The target is a GNAT-family acetyltransferase domain from Chitinophaga. Its site spans the N-terminus, a neighbouring strand and loops, and nearby helices. The binder is a nanobody, and both chains are numbered sequentially, without an antibody numbering scheme.

Target sequence: MKVLFETARLQVRTLAATDDAFILELLNTPSWLQYIGDRQIRTLADAQRYIMNNLLRLYAEQGYGAWVAVLKETGNAIGICGLFKRKYLDQPDIGFAFLPQAEGLGYGYEAATGTVEYSRQNFPFPACLPLHSQIITALYVC

Starting nanobody: QVQLQESGGGLVQAGGSLRLSCAASGNTSALDDAGWYRQAPGKEREFVAAIYENDIKFYADSVKGRFTISRDNAKNTVYLQMNSLKPEDTAVYYCASIVESYWGQGTQVTVSS

Predicted complex (target, then binder):
């Protein structure tokens, strides 16, 4: 796992196989199920397979994907933020999803702002701030 | 800082084999999660193969069954064994740390018919 950047309150890093419990919790939150959908992740083993097949593979194939937002004060993973390909866009957009207890505290916007800045420095495509607070998908402003 | 150096490229006839090496200089974990990428003239750089620290491996569909990625942690080196080479495998091959900005200079592989 590798630290990509920090914000005032967050450390943003790549996923690791040891994030299985966090991924299991996140993918079963009401917000995740409503906005992204049920990925049928029920056990730690399901989460481990999801990490390998859907998250680590994307890093290797395209150089980006879902990254873990860690609250610096506690050291706890509280959400994900990253870049995602959309079928109707020629370039990736920013998405984020946070645990319910971390919602409404500005972490999504903070992580997304840091992701835009990191992306401008590390990828050849523009990344834009989201127009609206969303769990995993955002409308962007360039 | 971290430097990555590819070697083992060259000219080979179709059906032949080559083994590429990527060595990282210094005390580094840059190759713990490592990938091979290639760029043919006039094309975008594309993914070839990856190896993660836990030894999970991925391959592009175009090279599955022909290419094998491996690592020697004692030498801080990652390898790409390329078998049954085809003219469409002709490209500059790069090794890189996954998600990080560390890239090698590239090694040319040319497969003649």
């Amino acid at each position: 796992m590798k630290v990509l950047f920090e914000t005032a309150r967050l450390q943003v890093r790549t996923l690791a196989a040891t994030d299985d419990a966090f991924i299991l919790e996140l993918l079963n939150t009401p917000s995740w199920l409503q906005y992204i959908g049920d990925r049928q992740i029920r056990t730690l083993a399901d989460a481990q397979r999801y990490i390998m097949n859907n998250l680590l593979r994307l890093y290797a194939e395209q150089g980006y994907g879902a990254w873990v937002a860690v609250l610096k004060e506690t050291g706890n993973a509280i959400g994900i933020c990253g870049l995602f390909k959309r079928k109707y866009l020629d370039q990736p957009d920013i998405g984020f999803a946070f645990l319910p207890q971390a919602e409404g505290l500005g972490y999504g916007y903070e992580a997304a702002t840091g992701t835009v800045e990191y992306s401008r420095q590390n990828f050849p495509f523009p990344a834009c701030l989201p127009l609206h607070s969303q769990i995993i998908t955002a409308l962007y402003v360039c | 800082q971290v430097q990555l150096q590819e070697s083992g490229g060259g000219l080979v006839q179709a059906g032949g084999s080559l083994r590429l090496s990527c060595a990282a200089s210094g005390n580094t974990s840059a190759l713990d999660d490592a990938g091979w990428y290639r760029q043919a003239p006039g094309k975008e750089r594309e993914f070839v193969a990856a190896i993660y620290e836990n030894d999970i491996k991925f391959y592009a569909d175009s090279v599955k069954g022909r290419f094998t990625i491996s690592r020697d942690n004692a030498k801080n080196t990652v390898y790409l064994q390329m078998n049954s080479l085809k003219p469409e495998d002709t490209a500059v091959y790069y090794c890189a740390s996954i998600v990080e900005s560390y890239w090698g200079q590239g090694t040319q592989v040319t497969v003649s018919s």

All structures and binding effects here are predictions from modelled interfaces, not measurements. Each design mutates the template, the best nanobody so far, and replaces it only if predicted to bind better.

Is D33Y in CDR1, together with E100Y in CDR3, a neutral change for predicted binding?

Result: No, it is predicted to be highly beneficial, and this design becomes the template. Binder D33 had no stable contact, whereas Y33 hydrogen-bonds to target T14 and the backbone of target M1. Binder Y100 stays against target K2, trading the glutamate's salt bridge for a hydrogen bond. The pose shifts, bringing binder Y52 against target Y59 and letting binder E53 bond to the M1 backbone. Tyrosine's longer reach plausibly helps at 33, but this design cannot separate the mutations.

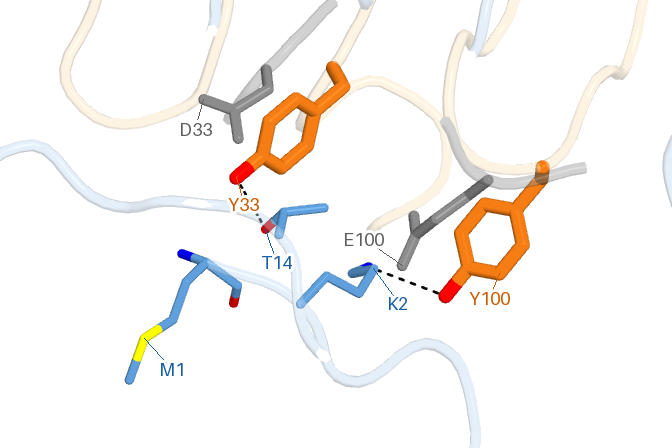
D33Y and E100Y beside target M1, K2 and T14, with old side chains gray, new ones orange and target residues blue. The close-ups each come from a single predicted structure, whose polar contacts are dashed; a bond that most other predictions lack is treated as absent in the text.

True or false: the CDR2 variant Y52W is predicted to bind less tightly than the template.

Result: True, far less tightly. Binder Y52 lies against target L56, Y59 and A60 and hydrogen-bonds to the backbone of L56 and A60. With tryptophan, no reliable complex emerges. Its larger ring system may not fit against this helix.

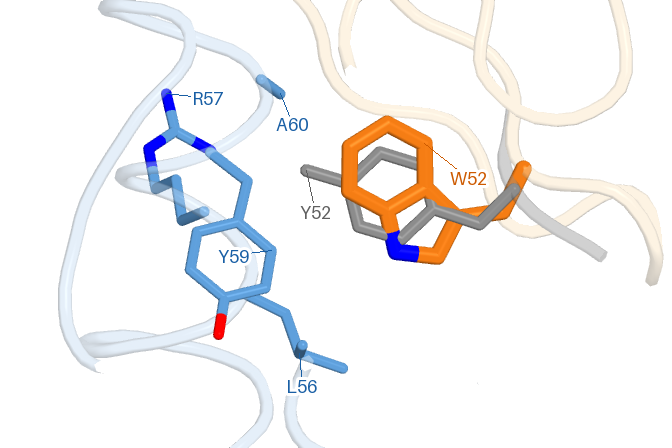
Y52W with target L56, R57, Y59 and A60.

Could you tell me whether I56T in CDR2 with I98N in CDR3 loses or gains predicted affinity?

Result: It loses a great deal. Binder I56 covered target M52, and binder I98 rested against target Y59 and A60. The variant cannot be placed with confidence. Both mutations put polar groups where nonpolar contacts were, and either or both could be responsible.

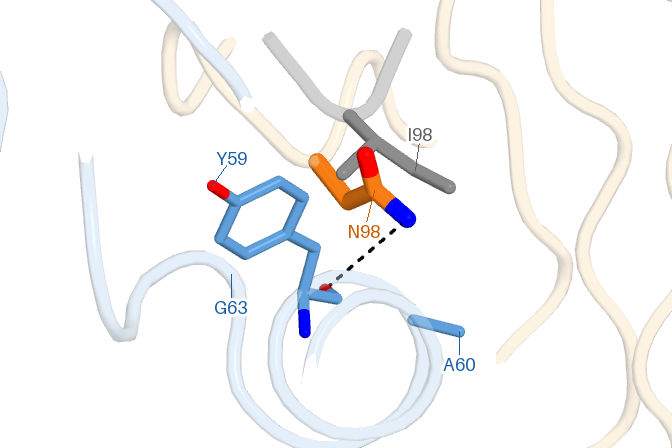
I98N with target Y59, A60 and G63.

Is Y52I neutral as far as predicted binding goes?

Result: Yes, roughly neutral, so the template stays. Isoleucine keeps only the tyrosine's contact with target L56. Binder F58 picks up target A60, while binder I98 loses it. The tyrosine's hydrogen bonds thus seem dispensable, suggesting that position 52 needs a hydrophobic group that fits.

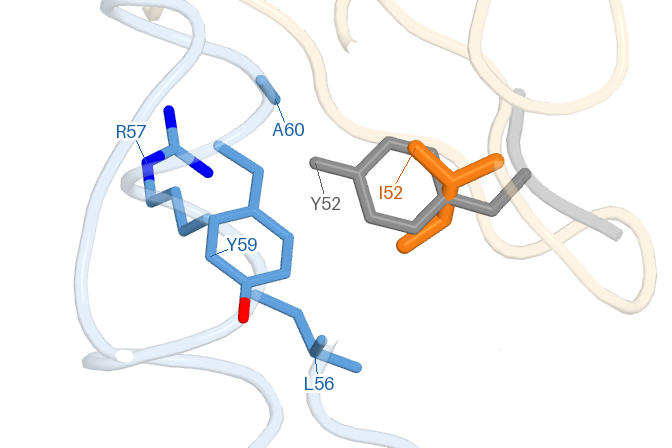
Y52I with target L56, R57, Y59 and A60.

True or false: mutating the binder's CDR2 with Y59N weakens predicted binding.

Result: False; it is about equal, and the mutation is not kept. Either residue hydrogen-bonds to target R57 through its own backbone, which probably explains why the side chain matters little.

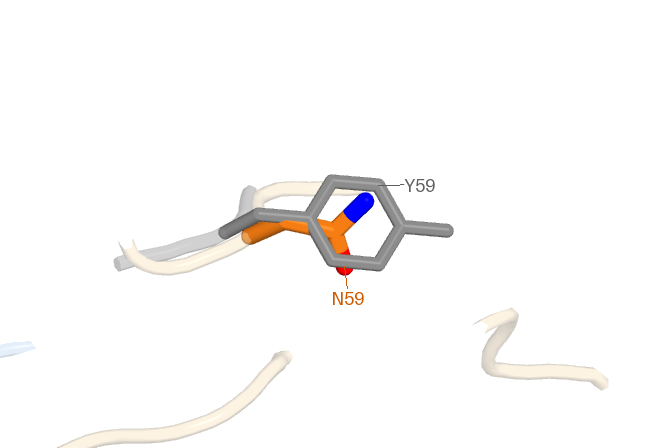
Y59N, with no target residue near enough to be drawn.

Does combining Y33R with I56D lose or gain predicted affinity?

Result: It loses heavily. The template's Y33 bonded to target M1 and T14 and its I56 met target M52, but the variant has no dependable placement. Arginine could be repelled by target K2, and aspartate is a poor partner for methionine. Their separate effects are unknown.

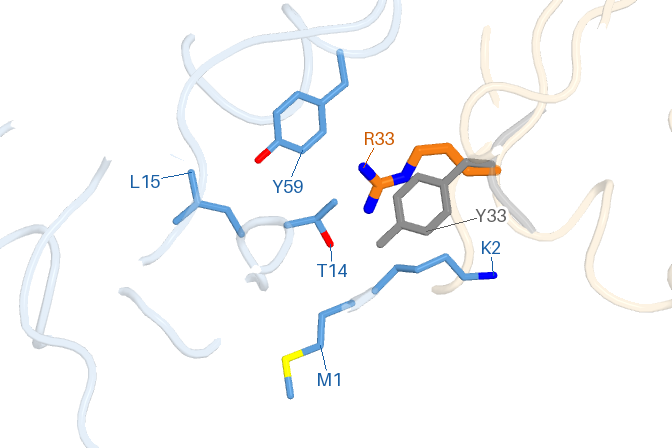
Y33R, laid onto the template's pose, with target M1, K2, T14, L15 and Y59.

Is V99G in CDR3 expected to leave binding unchanged?

Result: No, it is predicted to be detrimental. In this template, binder V99 sits against target K2. Glycine only grazes target G63, N122 and F123, and binder I98 loses target A60. Removing the branched side chain probably leaves a gap and loosens the loop.

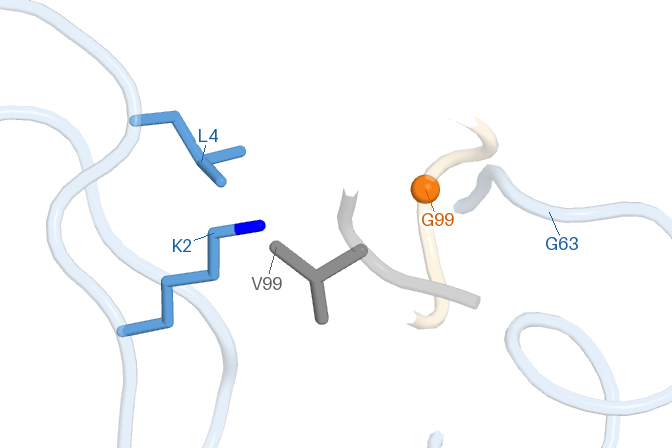
V99G with target K2, L4 and G63.

True or false: the CDR3 variant S101G has lower predicted affinity than the template.

Result: False; its predicted affinity is higher, and it becomes the template. Serine and glycine alike only brush target N122 and F123, so local contacts do not explain the gain. Elsewhere, binder D32 now meets target K2 in a salt bridge and binder Y33 reaches target Y59, while binder Y100 loses its hydrogen bond to K2. Glycine's flexibility may let the loops settle differently.

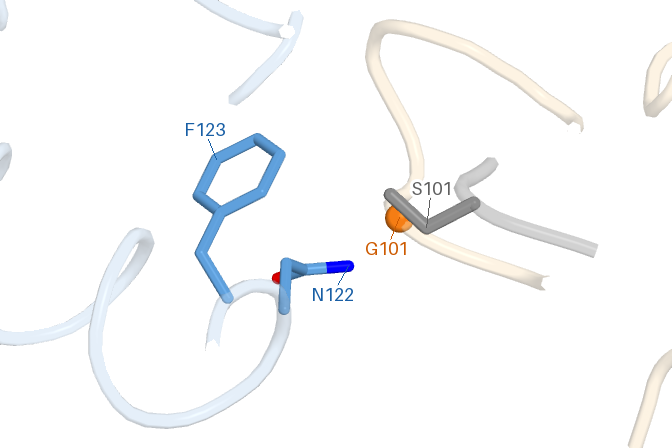
S101G with target N122 and F123.

Could you say whether D32E in CDR1 raises or lowers predicted affinity?

Result: It lowers it sharply. Binder D32 paired with target K2, but glutamate holds no lasting contact despite having the same charge. Binder Y33 also loses its packing against target T14 and Y59, and binder I98 leaves target G63. The salt bridge appears to depend on aspartate's shorter geometry.

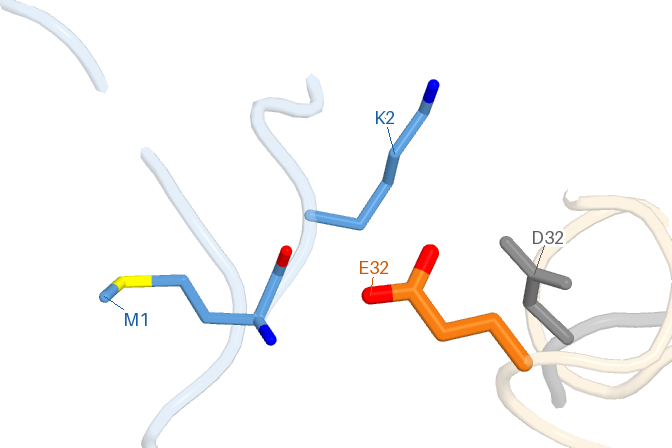
D32E with target M1 and K2.

Is S29D in CDR1, paired with Y100N, neutral for predicted binding?

Result: Yes, about neutral, and neither is kept. Binder S29 hardly reached target K2, whereas D29 forms a salt bridge with it. Binder N100 rests against K2 but lacks the backbone hydrogen bond that Y100 made to target N122. Meanwhile, binder D32 loses K2 and binder Y33 loses target Y59. The lysine seems to have swapped partners without net benefit.

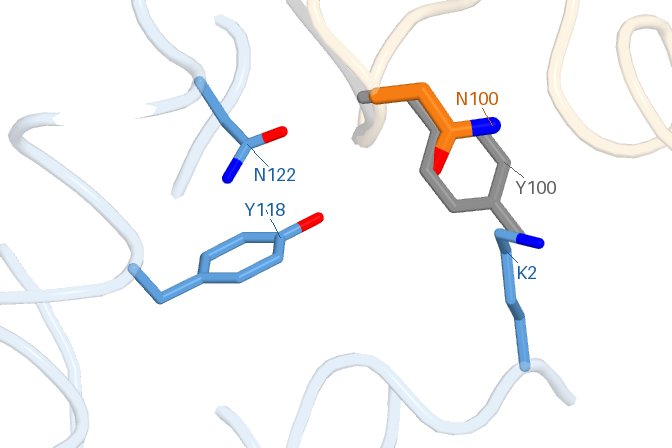
Y100N with target K2, Y118 and N122.

True or false: Y100E is predicted to bind less tightly than the template.

Result: False; it is predicted to bind more tightly and becomes the template. The restored glutamate keeps the backbone bond to target N122 and lies against target K2, which now also hydrogen-bonds to binder S29 through backbone and side chain. An acid plausibly suits the lysine's surroundings, although E100 forms no salt bridge here. This hints that D33Y drove the first design's gain.

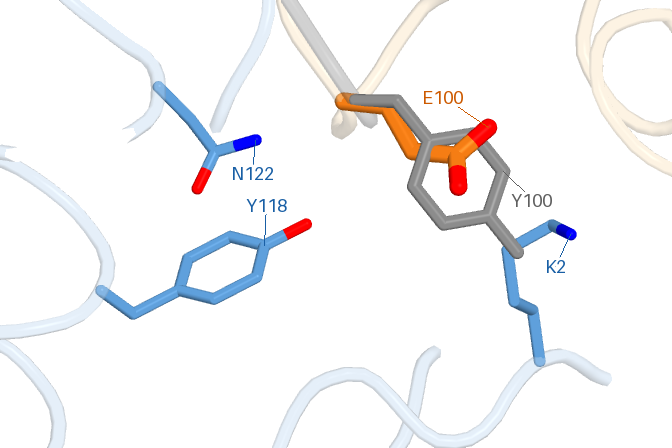
Y100E with target K2, Y118 and N122.

Does D32N together with Y33W gain or lose predicted affinity?

Result: It loses substantially. Binder N32, lacking the charge, gives up the salt bridge and all stable contact. Binder W33 touches target T14, L56 and Y59, but loses the tyrosine's contact with K2 and hydrogen bond to T14. Binder V99 gains K2, yet binder S29 loses a bond to K2 and binder E100 its bond to target N122. The polar network seems to unravel, though neither mutation can be singled out.

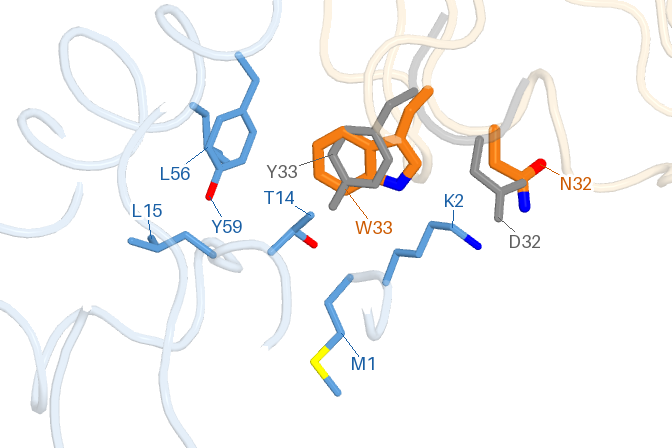
Y33W and D32N with target M1, K2, T14, L15, L56 and Y59.

Is Y33T a neutral change for predicted binding?

Result: No, it is predicted to be severely detrimental. Binder Y33 lay against target K2 and T14 and hydrogen-bonded to T14; with threonine, the binding arrangement is uncertain. Threonine retains a hydroxyl, so the ring's reach and surface are probably what is missing.

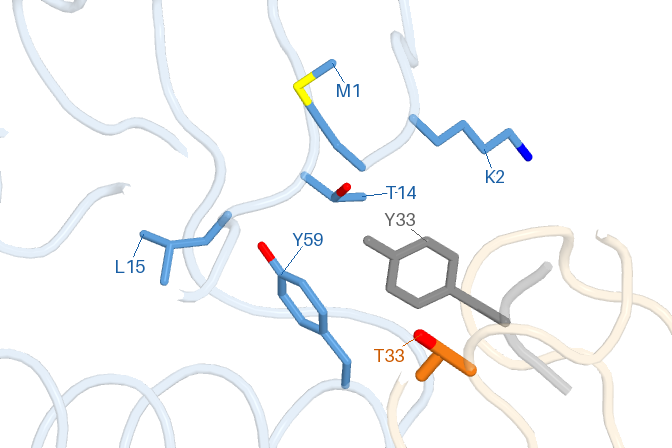
Y33T with target M1, K2, T14, L15 and Y59.

True or false: I98Y reduces predicted affinity.

Result: True, and greatly. Binder I98 nestles against target Y59, A60 and G63, whereas the tyrosine variant yields no trustworthy complex. The space beside these residues probably suits a compact aliphatic group better than a long ring.

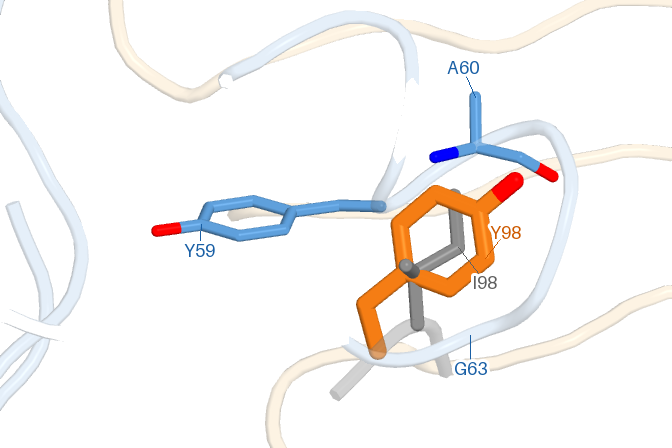
I98Y, laid onto the template's pose, with target Y59, A60 and G63.

Could you tell me whether E53F in CDR2 loses or gains predicted affinity?

Result: It loses a lot. Binder E53 rests against target M1 and hydrogen-bonds to its backbone, while the phenylalanine variant finds no convincing position. A bulky ring cannot make that bond and may crowd the target's N-terminus.

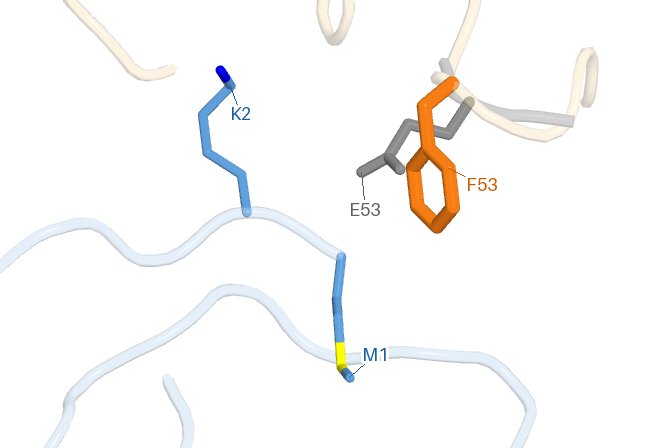
E53F, laid onto the template's pose, with target M1 and K2.

The best design overall is the template produced by Y100E. It differs from the start only by D33Y and S101G, has a confidently modelled interface and is predicted to bind far better.

Final nanobody: QVQLQESGGGLVQAGGSLRLSCAASGNTSALDYAGWYRQAPGKEREFVAAIYENDIKFYADSVKGRFTISRDNAKNTVYLQMNSLKPEDTAVYYCASIVEGYWGQGTQVTVSS

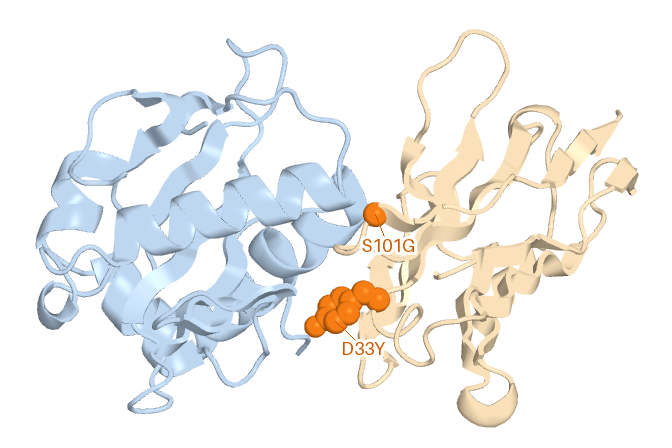
The final complex, with the target pale blue, the binder pale orange and side chains that differ from the start as orange spheres.

The predictions favor a binder that surrounds the target's N-terminus with well-placed polar groups: aspartate at 32 and glutamate at 100 beside target K2, supported by serine at 29, with glutamate at 53 against target M1. Tyrosine at binder 33 spans target K2 and T14, and glycine at binder 101 seems to help indirectly.

Along the target helix from M52 to E61, they favor snug hydrophobic side chains: tyrosine or isoleucine at binder 52 and isoleucine at 98, with valine at 99 reaching target L4, T14 and Y59. Binder I56, changed only in paired mutations, also contributes contacts, as do the untested Y37, F47 and F58. Binder position 59 works through its backbone and tolerates asparagine.

The predictions argue against larger side chains at binder 52 and 98, phenylalanine at 53, a longer acid at 32, and trimming 33 or 99. Polar replacements at 56 also look risky, though that evidence is shared with other mutations.